# Fitting a minibinder to a DUF4287 domain-containing protein

A surface that mixes exposed nonpolar side chains with charged ones poses a double problem: a binder must cover the former without stranding the latter away from water. The DUF4287 domain-containing protein from Microbacteriaceae presented such a site, with tryptophans and aliphatic residues on its helices and many arginines and lysines on nearby strands and loops. All structures and binding changes described here were computed predictions, not measurements.

Target sequence: MSSSGSFGNQTRGERVPAIERATGRPWDEWLAVFTVHGARSLSHTEIARLALSTMPPGVENEEWWAQGVAIAFEQHVGLRVPGQSSTGSFRVSASRTLTLDRDAALEAWATAYGAVANHLGHTVTDRRSSRTEKRSFWRFNLAGAGKVEVAATPKGEGKTTLAISQDGLPDGEQIEHWRAHWKAQLAAL

Starting minibinder, 65 residues: DEDEEDEEEDDDEEYVVRLMKKRFYKDLGVPYDGENVSFDDFVDMMAIFYGFDEDEVEYLRSFKR

Structure prediction before any mutation:
Amino acid sequence: MSSSGSFGNQTRGERVPAIERATGRPWDEWLAVFTVHGARSLSHTEIARLALSTMPPGVENEEWWAQGVAIAFEQHVGLRVPGQSSTGSFRVSASRTLTLDRDAALEAWATAYGAVANHLGHTVTDRRSSRTEKRSFWRFNLAGAGKVEVAATPKGEGKTTLAISQDGLPDGEQIEHWRAHWKAQLAAL
Amino acid sequence: DEDEEDEEEDDDEEYVVRLMKKRFYKDLGVPYDGENVSFDDFVDMMAIFYGFDEDEVEYLRSFKR
């Protein structure tokens, strides 16, 4: 019973549970406040100020949550893409926990994908790996699509989480394609 | 660059958490003002901002604070 088959800020029209818990105000009521004040035409700073000025009493860290409410509203109306930075670049990630130790988990990914020439048509360069006391990494650059890190972090009990992080994407239209791409790779392991 | 810094500090969970916060506030683009925010609330805000799913949230919550 996940909202729309995903969690968190897949809020492109959906409830935002963290905001409801933190502020005590249902998301539909936040949307109503923003609609009445024409917030779609406001800047981020103005939206956050509006959220703060209408914040229910007693909210802990209300300035912090006013930022979160503004972000969620901007995403809801299409003014902001999830993962869009203030500088216009984008970050995306995906992860999966495997029943393998960290060396085996990273090797599974590296064997399947570590030598591919490109991802989604973007050339792979600067492949490198490293291992520290607690974690193992595979890193590479994608021409025109930023930098990628695959991190293997042991969780105990014979399990390891692989987390793929991509930073520096130049536009947001491909974020969901990249997220799906990385999730599909992880799922196939 | 980031890769070199990450490699030297990759195992220190306190450092990893600080780096996550630093990157998030840079991406958010506002002055930091959430030092008193619990790590769980910080992760929830990141999930809102980045569109993380439950697997990613669970992973992030596993870091020590």
């Amino acid at each position: 019973m996940s909202s729309s088959g995903s969690f968190g800020n897949q809020t492109r029209g959906e409830r935002v549970p963290a905001i409801e818990r933190a502020t005590g105000r249902p998301w539909d009521e936040w949307l109503a406040v923003f609609t009445v004040h024409g917030a779609r035409s406001l800047s981020h700073t103005e939206i956050a100020r509006l959220a703060l000025s209408t914040m229910p009493p007693g909210v802990e860290n209300e300035e912090w949550w006013a930022q979160g409410v503004a972000i969620a509203f901007e995403q809801h109306v299409g003014l902001r893409v999830p993962g869009q930075s203030s500088t216009g670049s984008f970050r995306v990630s995906a992860s999966r926990t495997l029943t393998l130790d960290r060396d085996a988990a990273l090797e599974a990914w590296a064997t399947a994908y570590g030598a591919v020439a490109n991802h989604l048509g973007h050339t792979v360069t600067d492949r490198r790996s490293s291992r520290t006391e607690k974690r193992s990494f595979w890193r590479f650059n994608l021409a025109g699509a930023g930098k990628v890190e695959v991190a293997a972090t042991p969780k105990g009990e014979g399990k390891t989480t692989l987390a793929i992080s991509q930073d520096g994407l130049p536009d947001g239209e491909q974020i969901e394609h990249w997220r799906a791409h990385w999730k599909a790779q992880l799922a196939a392991l | 660059d980031e890769d070199e810094e990450d490699e030297e500090e990759d195992d220190d969970e306190e450092y990893v958490v600080r780096l996550m916060k630093k990157r998030f506030y840079k991406d958010l683009g506002v002055p930091y003002d959430g030092e008193n925010v619990s790590f769980d609330d910080f992760v929830d805000m990141m999930a809102i901002f980045y569109g993380f799913d439950e697997d990613e949230v669970e992973y992030l919550r596993s870091f020590k604070r």

In the starting model, the binder's second helix lay against the target's W64, W65, I71 and A72, while its acidic N-terminal loop reached toward the target's R128 and K134. Each trial was compared with the parent sequence, meaning the best design up to that point. All substitutions were in the binder.

## 1. D3E

D3, in the N-terminal loop, formed a salt bridge with the target's R128 and rested against R139. Lengthening it to glutamate was predicted to be tolerated, with no advantage, and the parent sequence stayed. E3 had no lasting partner, while binder E54 paired with target R15. The original salt bridge may have been dispensable, or its loss offset.

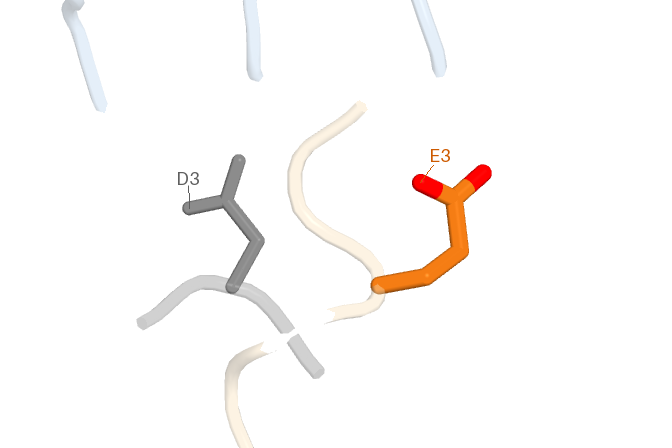
D3E, with no target residue near enough to draw; close-ups show old side chains in gray, new ones in orange and target residues in blue. The close-ups each come from a single predicted structure, whose polar contacts are dashed; the description keeps to bonds found in a majority of the models.

## 2. Y32I

Y32, in the loop between the first two helices, made no steady contact with the target. Isoleucine was predicted to be advantageous and entered the parent sequence. I32 settled against the target's W64 and Q67, although binder V30 lost contact with Q67. A compact, branched hydrocarbon probably fitted beside the indole ring more readily than tyrosine had.

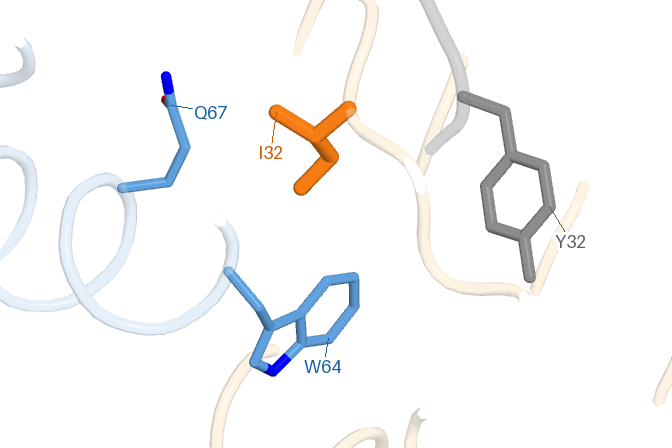
Y32I with target residues W64 and Q67.

## 3. E7M, D11T and D41P

In the N-terminal loop, E7 grazed the target's S130, and D11 hydrogen-bonded to T132 and the backbone from E133 to R135. D41, in the second helix, lay against target W65. The combination was predicted to be neutral and was not kept.

M7 brushed target R128, T11 made a backbone hydrogen bond with target R131, and the backbone of P41 bonded to target W64. New contacts may have balanced those lost, but the individual effects could not be separated.

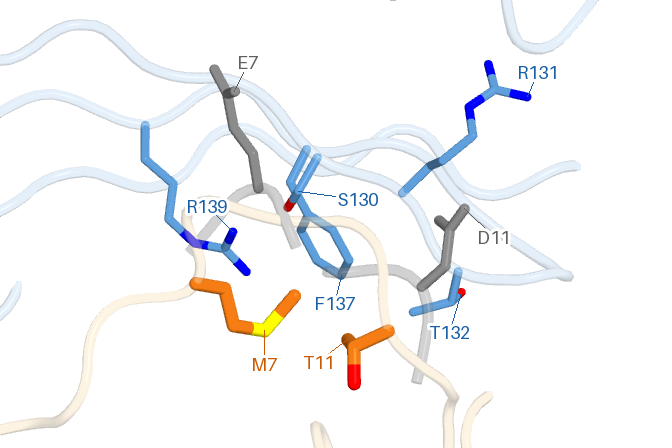
D11T and E7M with target residues S130, R131, T132, F137 and R139.

## 4. N36H, V37M and F49Q

The backbone of loop residue N36 bonded to target N61, and its neighbour V37 touched target N61 and W64. F49, in the second helix, rested on the target's I71 and Q84, with backbone hydrogen bonds to Q75 and G83. These substitutions were predicted to be severely damaging and were discarded.

The binder shifted. H36 scarcely reached N61, M37 retained W64, and Q49 bonded to the backbone of Q84 but left I71. Loss of the aromatic cover on I71 was a plausible cause, though no variant isolated it.

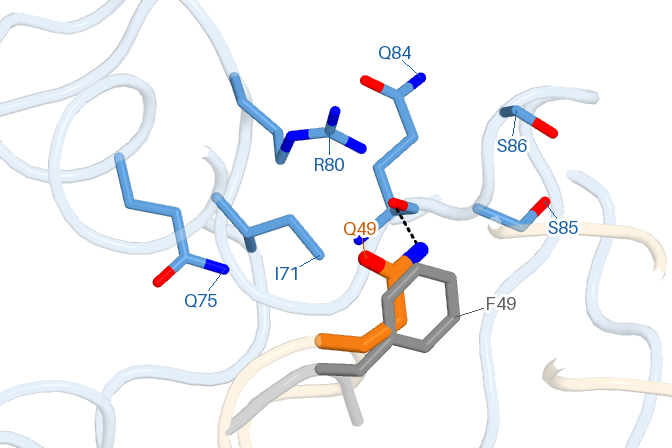
F49Q with target residues I71, Q75, R80, Q84, S85 and S86.

## 5. I32E

Loop residue I32 lay against the target's W64 and Q67. Glutamate in its place was predicted to be damaging, so isoleucine remained. E32 found no stable contact, and binder D33 came near the like charge of target E63. Together with the tyrosine result, this suggested a preference for an aliphatic side chain over one with a polar end.

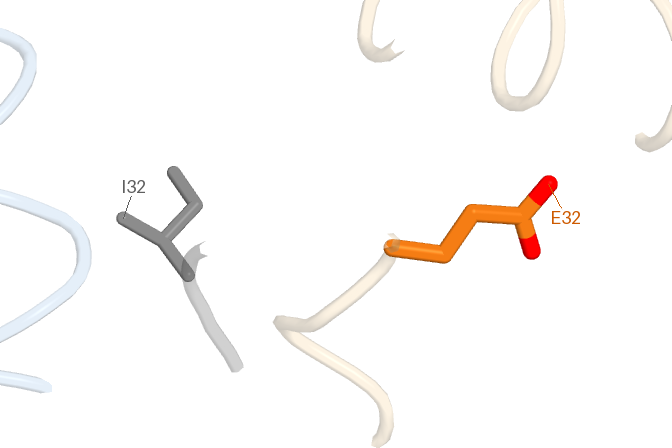
I32E, with no target residue close enough to show.

## 6. K26T

K26, in the first helix, hydrogen-bonded through its backbone to target S86. The prediction was that threonine would be tolerated without benefit, and it was not adopted. T26 kept the same bond, as might be expected of a main-chain interaction.

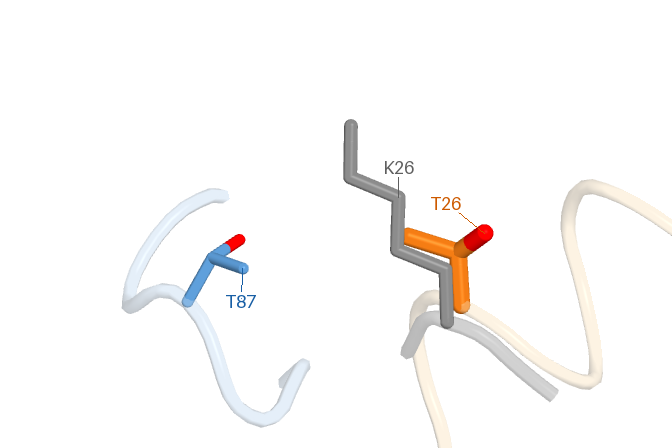
K26T with target residue T87.

## 7. E7Q

E7 made only glancing contact with target S130. Replacing its carboxylate with an amide was predicted to be neutral, leaving the parent sequence unchanged. Q7 was just as marginal, now near target T132, so this loop position probably contributed little.

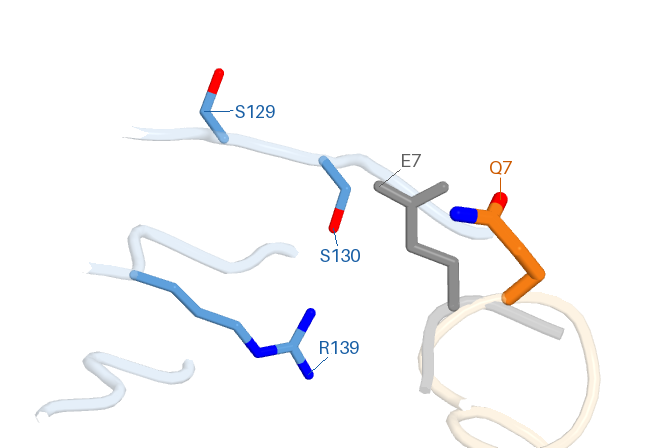
E7Q with target residues S129, S130 and R139.

## 8. I48Q

From the second helix, I48 nestled among the target's R15, I19, I71 and A72, its backbone bonded to Q75. Glutamine was predicted to be damaging and was rejected. Q48 preserved the backbone bond but packed against A72 alone. A polar amide was probably a poor substitute for branched hydrocarbon in this largely nonpolar patch.

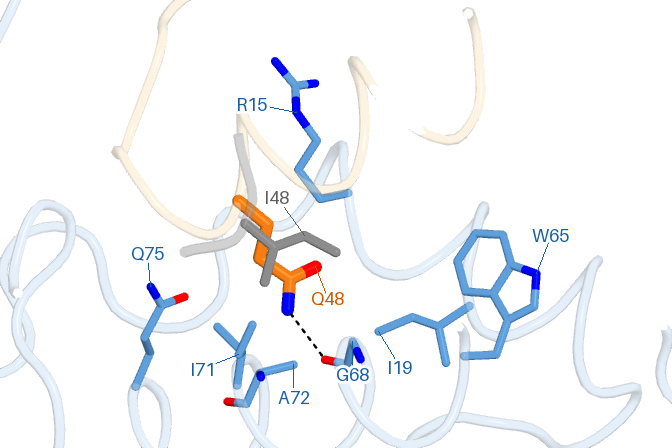
I48Q with target residues including R15, I19, I71, A72 and Q75.

## 9. D53E

D53, in the loop before the third helix, formed a salt bridge with target K183. The longer acid was predicted to be tolerated, but brought no gain and was not retained. E53 kept the pairing, suggesting that the flexible lysine could accommodate either length.

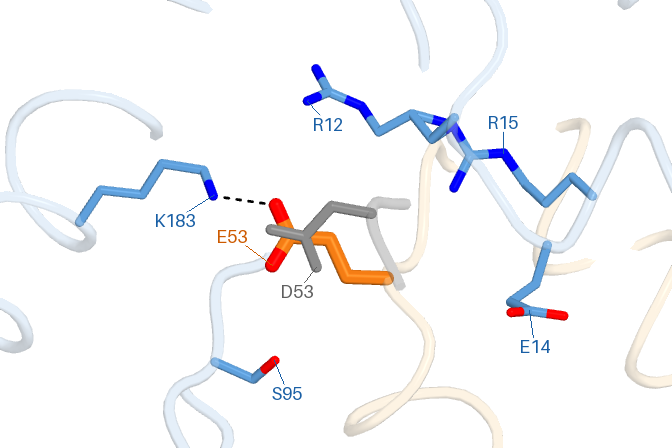
D53E with target residues R12, E14, R15, S95 and K183.

## 10. D10V

D10, in the N-terminal loop, only skimmed target R135. Valine left predicted binding about the same, and the parent sequence stood. V10 had no persistent partner, so the change apparently neither removed nor supplied anything important.

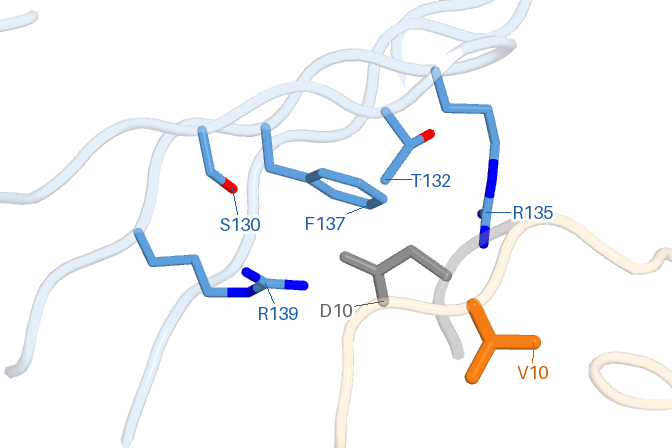
D10V with target residues S130, T132, R135, F137 and R139.

## 11. E7H, D41I and I48W

E7 lay at the fringe of target S130, D41 touched target W65, and I48 occupied the patch formed by the target's R15, I19, I71 and A72. Changing all three was predicted to be strongly damaging, and none was carried forward.

H7 made no steady contact, while I41 met the target's W64 and W65. W48 lay against the target's R15, A18 and W65, having left I19, I71 and A72. The indole may have been too large for the isoleucine's place, although the accompanying substitutions could have contributed.

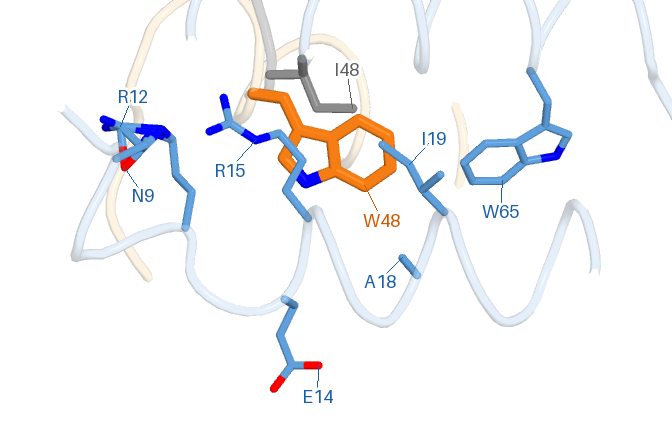
I48W with target residues including R15, A18, I19 and W65.

## 12. Y15F, Y59I and L60Y

Neither Y15 in the first helix nor L60 in the third had a steady partner, while Y59 rested on the target's strand residues T161 and A163. Together the substitutions were predicted to be advantageous, and all joined the parent sequence.

F15 stayed out of contact, I59 retained T161, and Y60 hydrogen-bonded to target R91. Binder E13 also took over from D11 at the target's T132 and K134 and formed a salt bridge with R135. Tyrosine offers arginine a hydroxyl that leucine lacks, which may have helped, but the gain could be assigned only to the set.

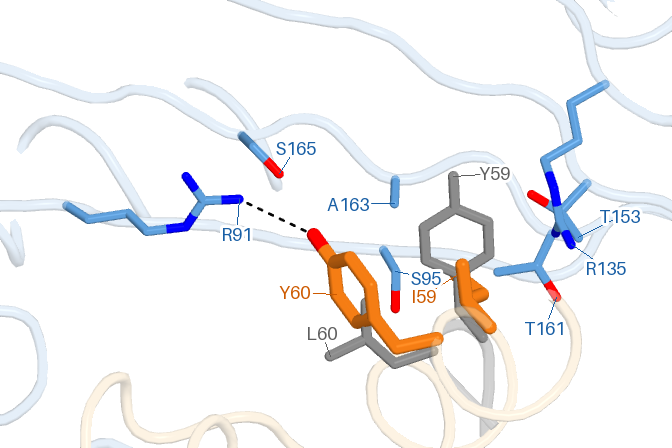
Y59I and L60Y with target residues including R91, R135, T161 and A163.

## 13. G34A, D44E and E56Q

Loop residue G34 just reached target W64. In the second helix, D44 paired with target R15 and touched A18; in the third, E56 hydrogen-bonded to target S93. This set was predicted to be damaging and was dropped.

A34 packed against W64, E44 and Q56 kept their predecessors' partners, and the backbone of Q56 added a bond to target S95. These local contacts did not explain the decline. Farther away, binder E13 lost its bonds to the target's T132 and R135, though D11 replaced them.

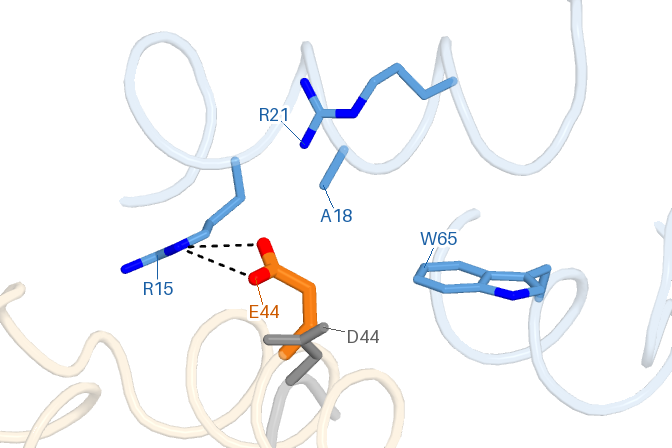
D44E with target residues R15, A18, R21 and W65.

## 14. F52R

F52, in the loop after the second helix, lightly touched the target's R12, R15 and R91. Arginine here was predicted to be severely damaging, and phenylalanine was retained. The binder moved, with R52 only brushing R15. Repulsion from the target's arginines was a likely reason, although the phenyl ring may also have supported the binder's own fold.

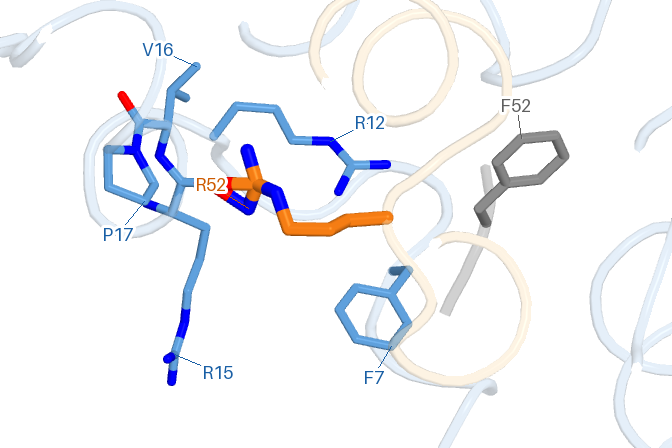
F52R with target residues F7, R12, R15, V16 and P17.

## 15. E56R

E56 hydrogen-bonded from the third helix to target S93. Reversing its charge was predicted to be damaging, so the parent sequence was kept. R56 bonded instead to the target's S165 and the backbone of I164, while binder E13 lost its bonds to target T132 and R135, and binder K26 its bond to target S86. The long cationic side chain may have unsettled the fit against an already basic surface.

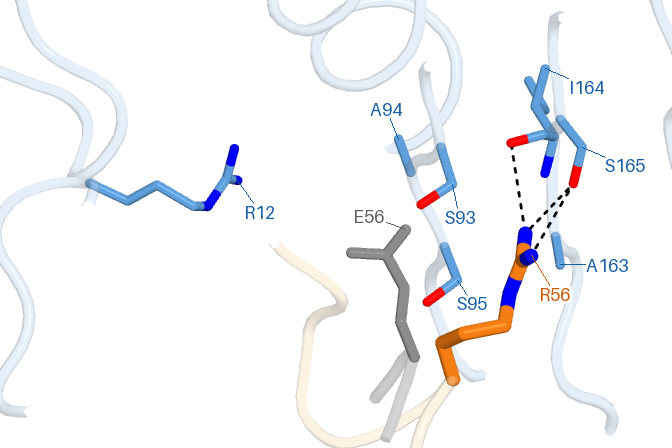
E56R with target residues including R12, S93, I164 and S165.

## The resulting design and the site's preferences

The best design came from trial 12 and carried Y15F, Y32I, Y59I and L60Y. Its predicted binding was far better than that of the starting design, and its interface was modelled with confidence.

Final sequence: DEDEEDEEEDDDEEFVVRLMKKRFYKDLGVPIDGENVSFDDFVDMMAIFYGFDEDEVEIYRSFKR

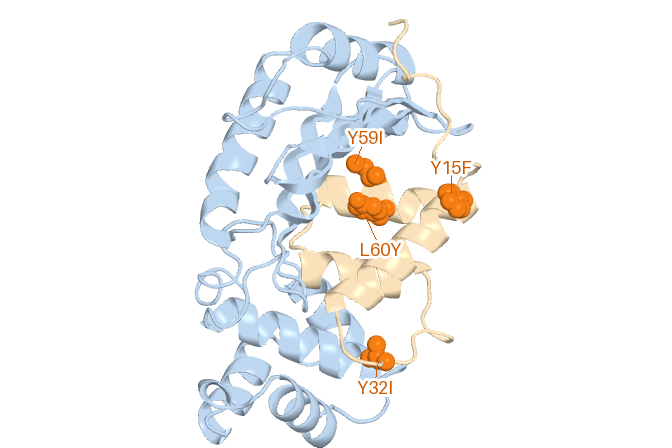
The final complex, with the target in pale blue, the binder in pale orange and side chains that differ from the start as orange spheres.

The predictions favored a nonpolar centre. Binder I32 against target W64 and Q67, and binder I48 against target I19, I71 and A72, gave the clearest evidence for branched aliphatic side chains. Binder Y25, V37, F42 and M45 also covered W64, and F49 covered I71, though none was tested alone.

Around this centre, the favored design offered acids and hydrogen-bonding groups: binder E13 to target R135, D44 to R15, E56 to S93, and Y60 to R91, the last supported only in combination with F15 and I59. Binder positions 3, 7, 10, 26 and 53 tolerated the single substitutions tried. The predictions argued against polar side chains at 32 and 48, against arginine at 52 and 56, and, less certainly, against tryptophan at 48 or glutamine at 49.